Client: How does a binder grip a site made mostly of loops, where exposed leucines sit among charged side chains and bare backbone?

Consultant: It has to cover the greasy patches while giving polar groups partners as good as the water they lose. That is the problem on this flavin reductase like domain-containing protein from Rhodoblastus. Nothing here is measured: every structure and outcome is a prediction.

Client: The target sequence is: MIDPKDYRDAMSALASPVHIIATDGKAGPAGLTVTALASVTDSPATLLVCVNRETASAPRFIDNGFFTVNSLAAQDRELSDIFAGRTDEHFEKKFTHGLWKRSVNGQPALLSALACFECKLTEVKDVGTHHIFFGEVLAVARPAAGPSLIYHHRAYGRVGD

The starting binder, a 92-residue minibinder, is: SSDEDLEGRSIEELFKELDNLMEVLKALDEAFKKASSSKMWEYFYKLNKKIYKIFEELVRKARAEGDEESYKKVKKIFYEFQEIIEEIEKKR

Here is the predicted structure of the unmutated complex.
Amino acid sequence: MIDPKDYRDAMSALASPVHIIATDGKAGPAGLTVTALASVTDSPATLLVCVNRETASAPRFIDNGFFTVNSLAAQDRELSDIFAGRTDEHFEKKFTHGLWKRSVNGQPALLSALACFECKLTEVKDVGTHHIFFGEVLAVARPAAGPSLIYHHRAYGRVGD
Amino acid sequence: SSDEDLEGRSIEELFKELDNLMEVLKALDEAFKKASSSKMWEYFYKLNKKIYKIFEELVRKARAEGDEESYKKVKKIFYEFQEIIEEIEKKR
């Protein structure tokens, strides 16, 4: 079994787009910065997101059963830090940062996102320390334009113009 | 039709419209402190929808133009807007 530190060091060399996933519903609102996102298939349109099982917001995503994926522009670096848990703010107070509206299905949607994917949570698979959330994409929007916020070598960067 | 009109407006024109609608929202907030009715709630939700559309267009234009000062102004007004609608919603 490889050393987890060696694995994390190797993974830090990958440039990853930064997203905020967000939910609201019977369990209340929650939002979380993630980089572990992948397109699974387009038939039906499906993505996955990996979330640490110990993250306090994870049960709200599971109980609500719907979420959005909001791909961040480089200008939203500060918002990324807030939703990464860099503050002690309660879940609801995190949404006082950033310009959030409601999607057709009542989910938080970021007005400054490069892309917003509205998802139904169809499956949760647990692998070690993480949940894998499978989301069937019900709707997409591209509300803003600009360079992508990237996480690379454990630091923020940007790509595109 | 109003979405098409917003796309044709400048950032300055959109801020002027937003300021006007924010004054209407503030007056509505004061009215809700005294009484409410189904017509007032209908108007409130229509007003909210119109204001959100203006915010969407302002964000889109400010980001497309790299206009950070306008974006900062949008954020300030948006946070004020959210505080007001939250106070009104408490009356429901």
């Amino acid at each position: 079994m490889i050393d987890p530190k060696d694995y994390r060091d190797a993974m830090s060399a990958l440039a990853s787009p930064v997203h905020i996933i967000a939910t609201d519903g019977k369990a209340g609102p929650a939002g979380l910065t993630v980089t572990a996102l992948a397109s699974v298939t387009d038939s039906p349109a499906t993505l996955l997101v990996c979330v640490n099982r110990e993250t306090a917001s994870a049960p709200r995503f599971i109980d609500n059963g719907f979420f959005t994926v909001n791909s961040l522009a480089a200008q939203d670096r500060e918002l990324s830090d807030i939703f990464a848990g860099r503050t002690d703010e309660h879940f609801e107070k995190k949404f006082t940062h950033g310009l959030w509206k409601r999607s057709v299905n009542g989910q938080p949607a970021l007005l400054s996102a490069l892309a917003c994917f509205e998802c139904k949570l169809t499956e949760v698979k647990d692998v070690g320390t993480h949940h894998i959330f499978f989301g069937e994409v019900l709707a997409v929007a591209r509300p803003a334009a600009g360079p992508s916020l990237i996480y690379h070598h454990r630091a923020y960067g940007r790509v595109g113009d | 039709s109003s979405d098409e009109d917003l796309e044709g407006r400048s950032i300055e024109e959109l801020f002027k419209e937003l300021d006007n609608l924010m004054e209407v929202l503030k007056a509505l907030d004061e009215a809700f402190k005294k009484a409410s009715s189904s017509k007032m709630w209908e108007y409130f939700y229509k007003l909210n929808k119109k204001i959100y559309k203006i915010f969407e267009e302002l964000v889109r234009k400010a980001r497309a133009e790299g206009d950070e000062e306008s974006y900062k102004k949008v954020k300030k007004i948006f946070y004020e807007f959210q505080e007001i609608i939250e106070e009104i919603e408490k009356k429901r």

How do they meet?

Consultant: On the binder's third helix, Tyr52 and Glu56 lie against target Lys101, Val59 against Ser112, and Arg63 against Gln75 and Asp76. On its fourth, Lys75, Phe78 and Tyr79 cover the target stretch from His97 to Trp100. Each step is compared with the template, the best design so far.

Client: Does E56D impair binding?

Consultant: Yes, predicted binding is severely impaired. Binder Glu56 forms a salt bridge with target Lys101 and also rests on Leu111, whereas the variant has no reliable placement. Aspartate keeps the charge but is one carbon shorter, so reach probably matters.

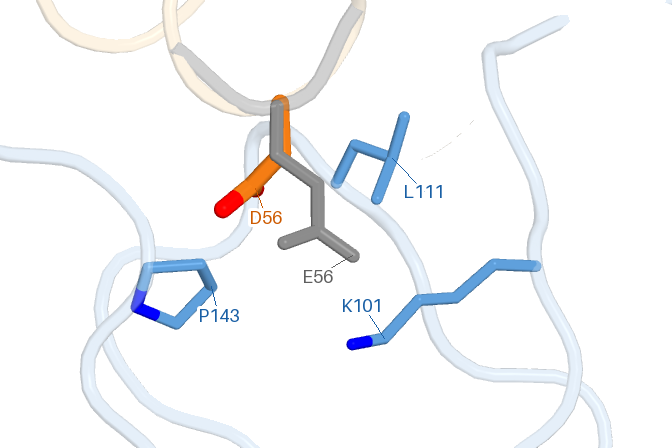
E56D overlaid on the template's pose, with the old side chain gray, the new one orange and target Lys101, Leu111 and Pro143 blue. Throughout, dashed lines are the polar contacts of just the one model drawn; some don't hold up in repeat predictions, and the text doesn't count them.

Client: Does F78E weaken binding?

Consultant: Yes, drastically in the prediction. Binder Phe78 lies against target Leu99 and Trp100, and with glutamate the complex becomes uncertain. Burying a charge against that hydrophobic patch is likely to be costly.

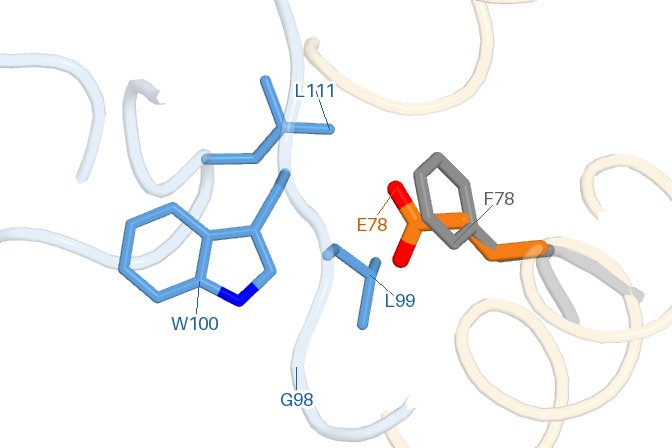
F78E overlaid on the template's pose, near target Leu99 and Trp100.

Client: Does the E68K+K75Q variant retain less affinity than the template?

Consultant: Yes, it is predicted to retain less. On the fourth helix, binder Glu68 grazes target Gln75, while lysine there finds no lasting partner. The glutamine replacing binder Lys75 still touches target Leu99 and adds a hydrogen bond to the Thr96 backbone. That bond does not rescue the pair, and either mutation could be responsible.

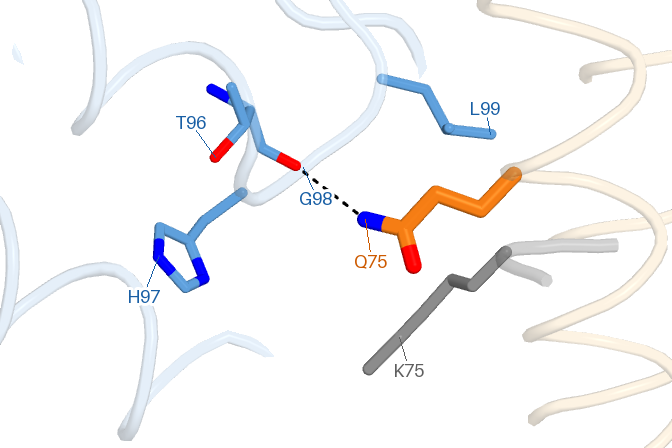
K75Q beside target Thr96, His97, Gly98 and Leu99.

Client: Does F78L impair binding?

Consultant: No, predicted binding is left about intact, and the template stays. Leucine keeps the contact with target Leu99 but gives up Trp100. Elsewhere, binder Tyr71 settles on Leu99 and Lys75 bonds to the Thr96 backbone, while Tyr79 loses its hydrogen bond to the Gly98 backbone. A sizeable hydrophobic group seems sufficient, even without a ring.

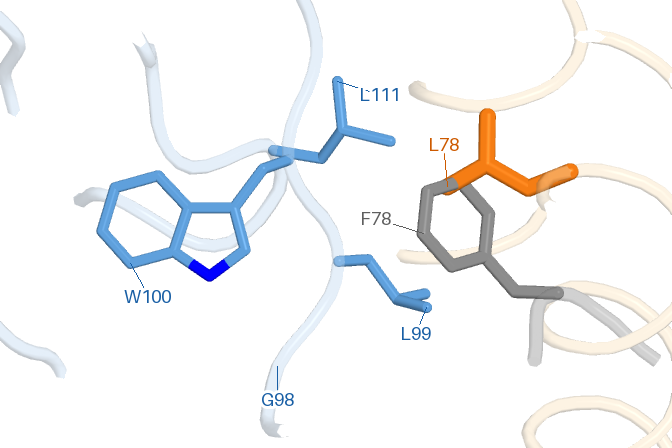
F78L beside target Leu99, Trp100 and Leu111.

Client: Does R63T+Y71N weaken binding?

Consultant: Yes, the prediction is far weaker, with no settled arrangement. Binder Arg63 loses its place against target Gln75 and its salt bridge with Asp76, and Tyr71 its light touch on Asp76, Leu99 and Ser112. Both replacements are smaller and may fall short of the target, but their effects cannot be separated.

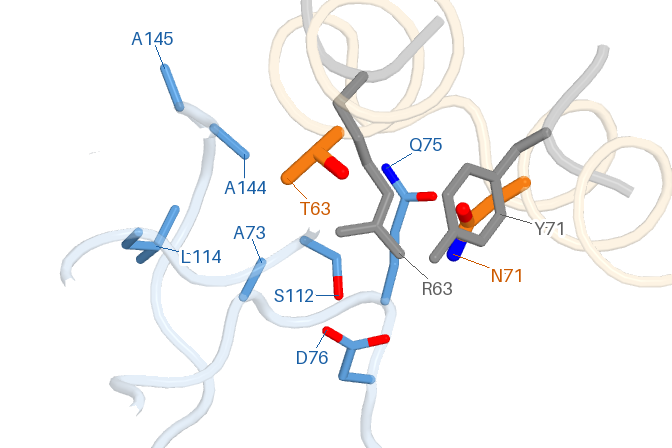
R63T+Y71N near target Gln75, Asp76 and Ser112.

Client: Does the F78G variant retain less affinity?

Consultant: Yes, far less is expected, and its position on the target is unresolved. Glycine offers no side chain to target Leu99 or Trp100 and tends to loosen helices. Since leucine is tolerated, the likely loss is hydrophobic bulk, helix stability or both.

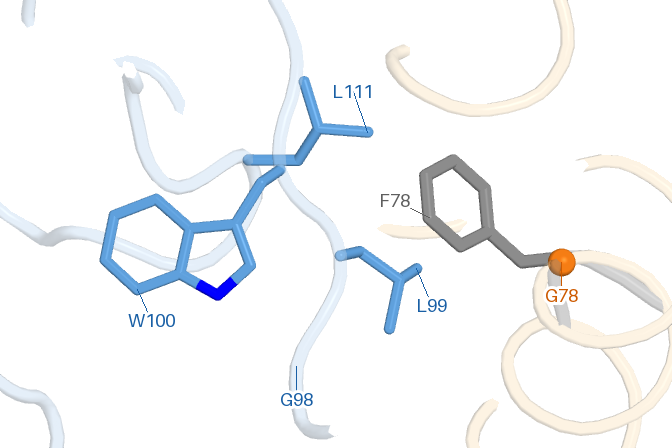
F78G overlaid on the template's pose, near target Leu99 and Trp100.

Client: Does Y52R impair binding?

Consultant: Yes, modelled binding is badly impaired. Binder Tyr52 rests against target Lys101, and the arginine variant does not dock convincingly. A ring suits lysine's hydrocarbon stem, whereas a second positive charge may repel its tip.

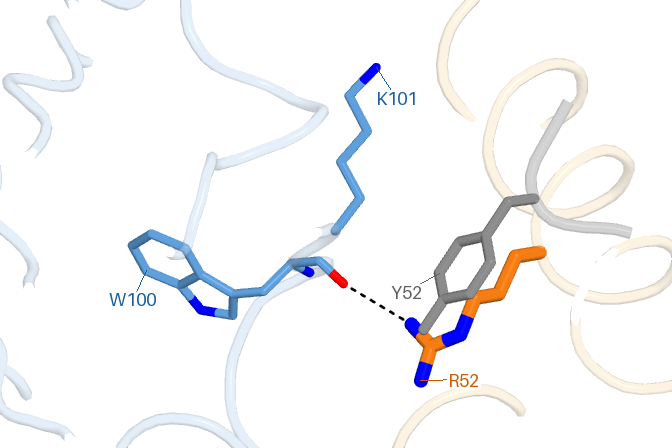
Y52R near target Trp100 and Lys101.

Client: Does R60I weaken binding?

Consultant: Yes, it is predicted to. Binder Arg60, on the third helix, only brushes target Pro143, yet isoleucine leaves the docking in doubt. So faint a contact does not explain the loss.

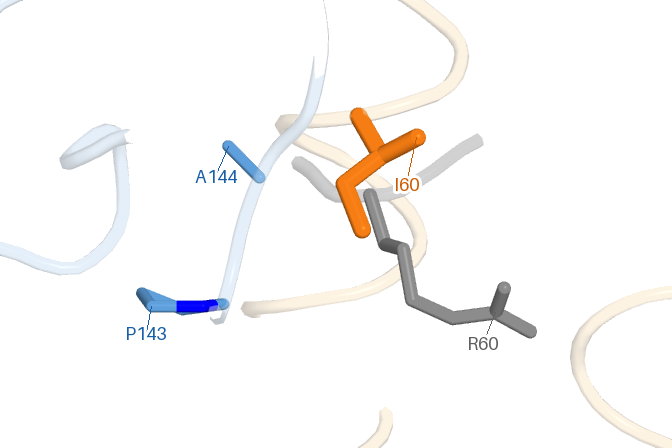
R60I near target Pro143 and Ala144.

Client: Does the Y71K+F78M variant retain less affinity?

Consultant: Yes, much less by prediction, with no dependable binding geometry. Binder Tyr71 and Phe78 both border target Leu99, and both rings give way to flexible chains, one of them charged. That may leave the patch poorly covered, though methionine cannot be judged alone.

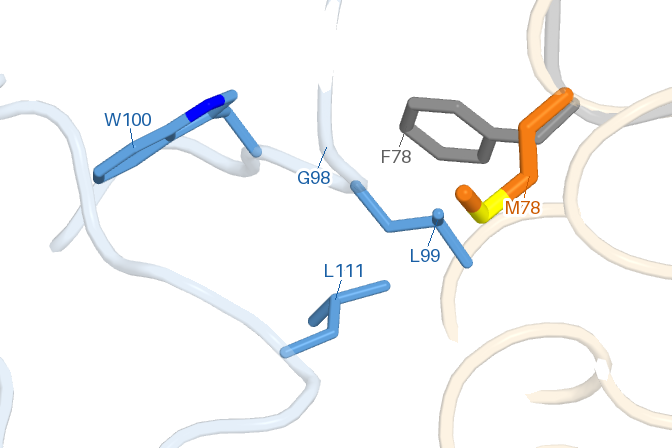
F78M overlaid on the template's pose, near target Leu99 and Trp100.

Client: Does F55P+V59I impair binding?

Consultant: Yes, predicted binding suffers heavily, and no clear complex emerges. In the template, binder Phe55 skims target Leu111 and Val59 sits against Ser112. Proline could kink the third helix, and isoleucine could crowd a close fit; neither is tested separately.

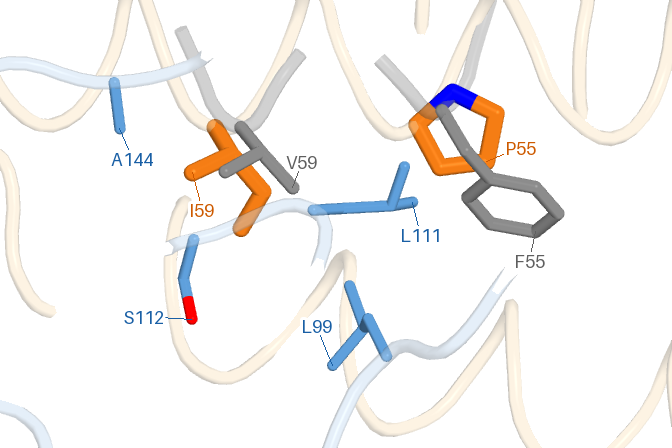
F55P+V59I overlaid on the template's pose, near target Leu111 and Ser112.

Client: Does R63H+Y79F weaken binding?

Consultant: No, predicted binding looks largely unaffected, so the template is unchanged. Binder His63 lacks the salt bridge to target Asp76, but stays against Gln75 and makes a backbone hydrogen bond with it. Phe79 rests on target Thr96, giving up tyrosine's His97 contact and Gly98 bond. Meanwhile, binder Tyr71 meets Gln75 and hydrogen-bonds to Asp76, and Tyr52 reaches Leu111. These gains may offset the losses.

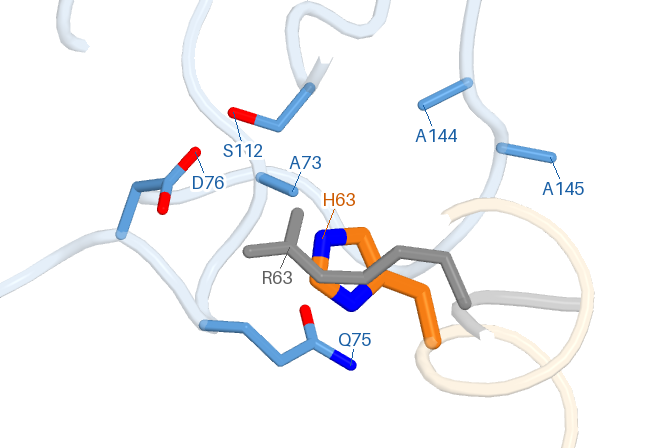
R63H beside target Gln75, Asp76 and Ser112.

Client: Does the D3R+K91N variant retain less affinity?

Consultant: No, it is predicted to hold more, and it becomes the template. Binder position 3, in the first helix, and position 91, at the end of the fourth, make no sustained contact with the target before or after. Phe78 even loses its contact with target Trp100. The contacts do not explain the gain, and neither mutation can take the credit alone.

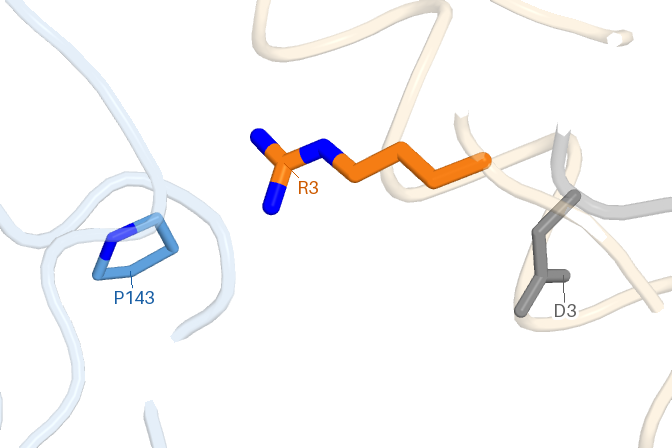
D3R shown with target Pro143.

Client: On that new template, does R60H impair binding?

Consultant: Yes, computed binding is impaired. Histidine trades arginine's glancing contact with target Pro143 for equally faint ones with Ala144 and Ala145, and binder Val59 slips off Leu111, which it touches in this template. With isoleucine also unfavorable, arginine's length or charge may help indirectly.

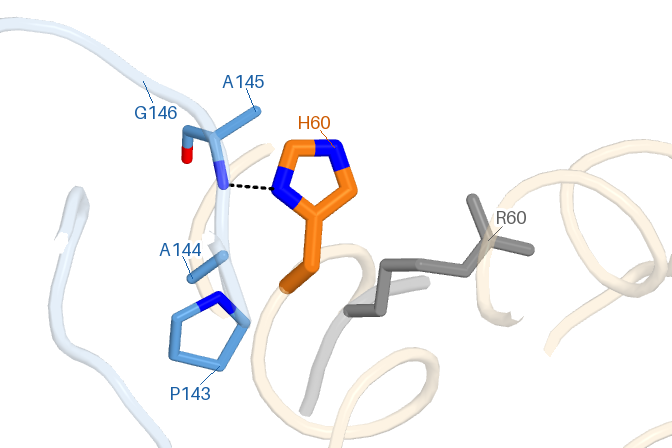
R60H beside target Pro143, Ala144 and Ala145.

Client: Does F78V+Q82Y weaken binding?

Consultant: Yes, the predicted loss is large, and the variant cannot be placed with confidence. In the template, binder Phe78 covers target Leu99, and Gln82, a helical turn further on, hydrogen-bonds to the Trp100 backbone. Valine may be too short, or tyrosine too bulky to make that bond.

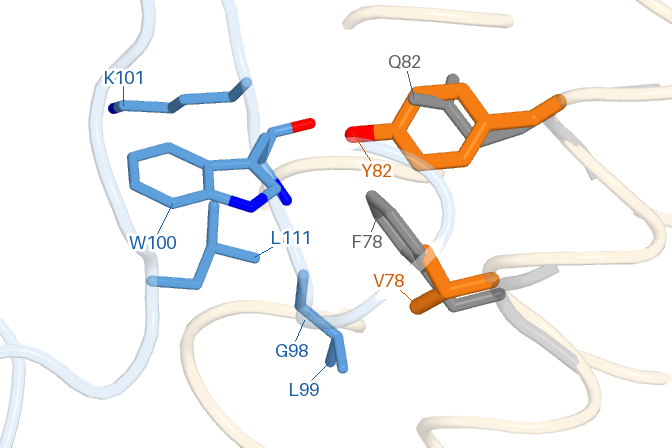
F78V+Q82Y overlaid on the template's pose, near target Leu99, Trp100 and Lys101.

Client: Does the Y79D variant retain less affinity?

Consultant: No, it is predicted to hold far more, and it becomes the template. Binder Tyr79's hydrogen bond to the target Gly98 backbone disappears, and aspartate only grazes Thr96. The gains lie elsewhere: binder Glu68 meets target Gln75, Tyr71 covers Leu99, and Lys75 bonds to the Thr96 backbone. Removing the ring may let the fourth helix seat better. However, the last two contacts also appear with F78L, which brings no benefit, so they are not the whole explanation.

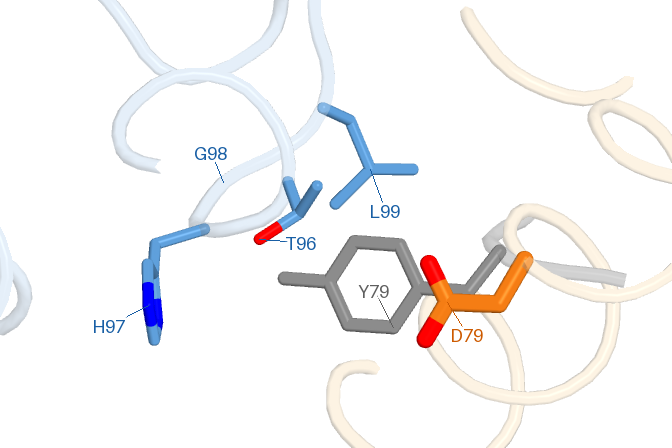
Y79D beside target Thr96, His97, Gly98 and Leu99.

Client: Which design is best overall?

Consultant: The one carrying D3R+K91N+Y79D, which has a confidently modelled interface and is predicted to bind far better than the start. Its sequence is: SSREDLEGRSIEELFKELDNLMEVLKALDEAFKKASSSKMWEYFYKLNKKIYKIFEELVRKARAEGDEESYKKVKKIFDEFQEIIEEIEKNR

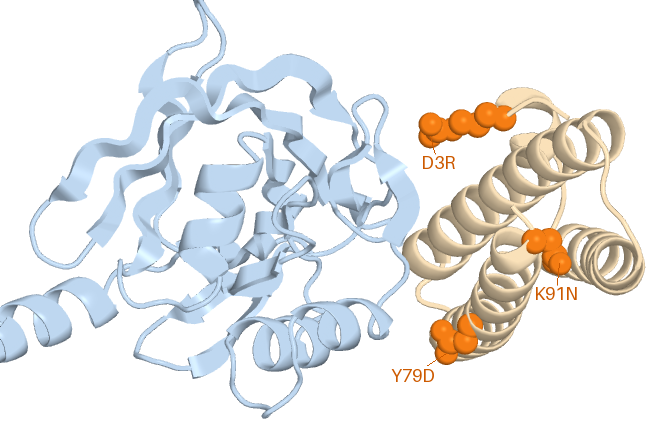
The final complex, with the target pale blue, the binder pale orange and the side chains changed by D3R+K91N+Y79D as orange spheres.

Client: So what does this target want from a binder?

Consultant: Around target Lys101 and Leu111, the predictions favor a ring at binder position 52 and an acid with glutamate's reach at 56, with Val59 against Leu111 and Ser112. Target Leu99 takes hydrophobic cover from phenylalanine or leucine at 78, helped by Tyr71 and the stem of Lys75, which also bonds to the Thr96 backbone. Binder Arg63 and Glu68 serve the polar edge at target Gln75 and Asp76, though histidine at 63 is tolerated alongside Y79F. Arginine is favored at 60, and aspartate over tyrosine at 79.

The predictions argue against arginine at 52, a shorter acid at 56, and glutamate or glycine at 78. Proline in the third helix and loss of the ring at 71 are also suspect, although both appear only in paired mutations.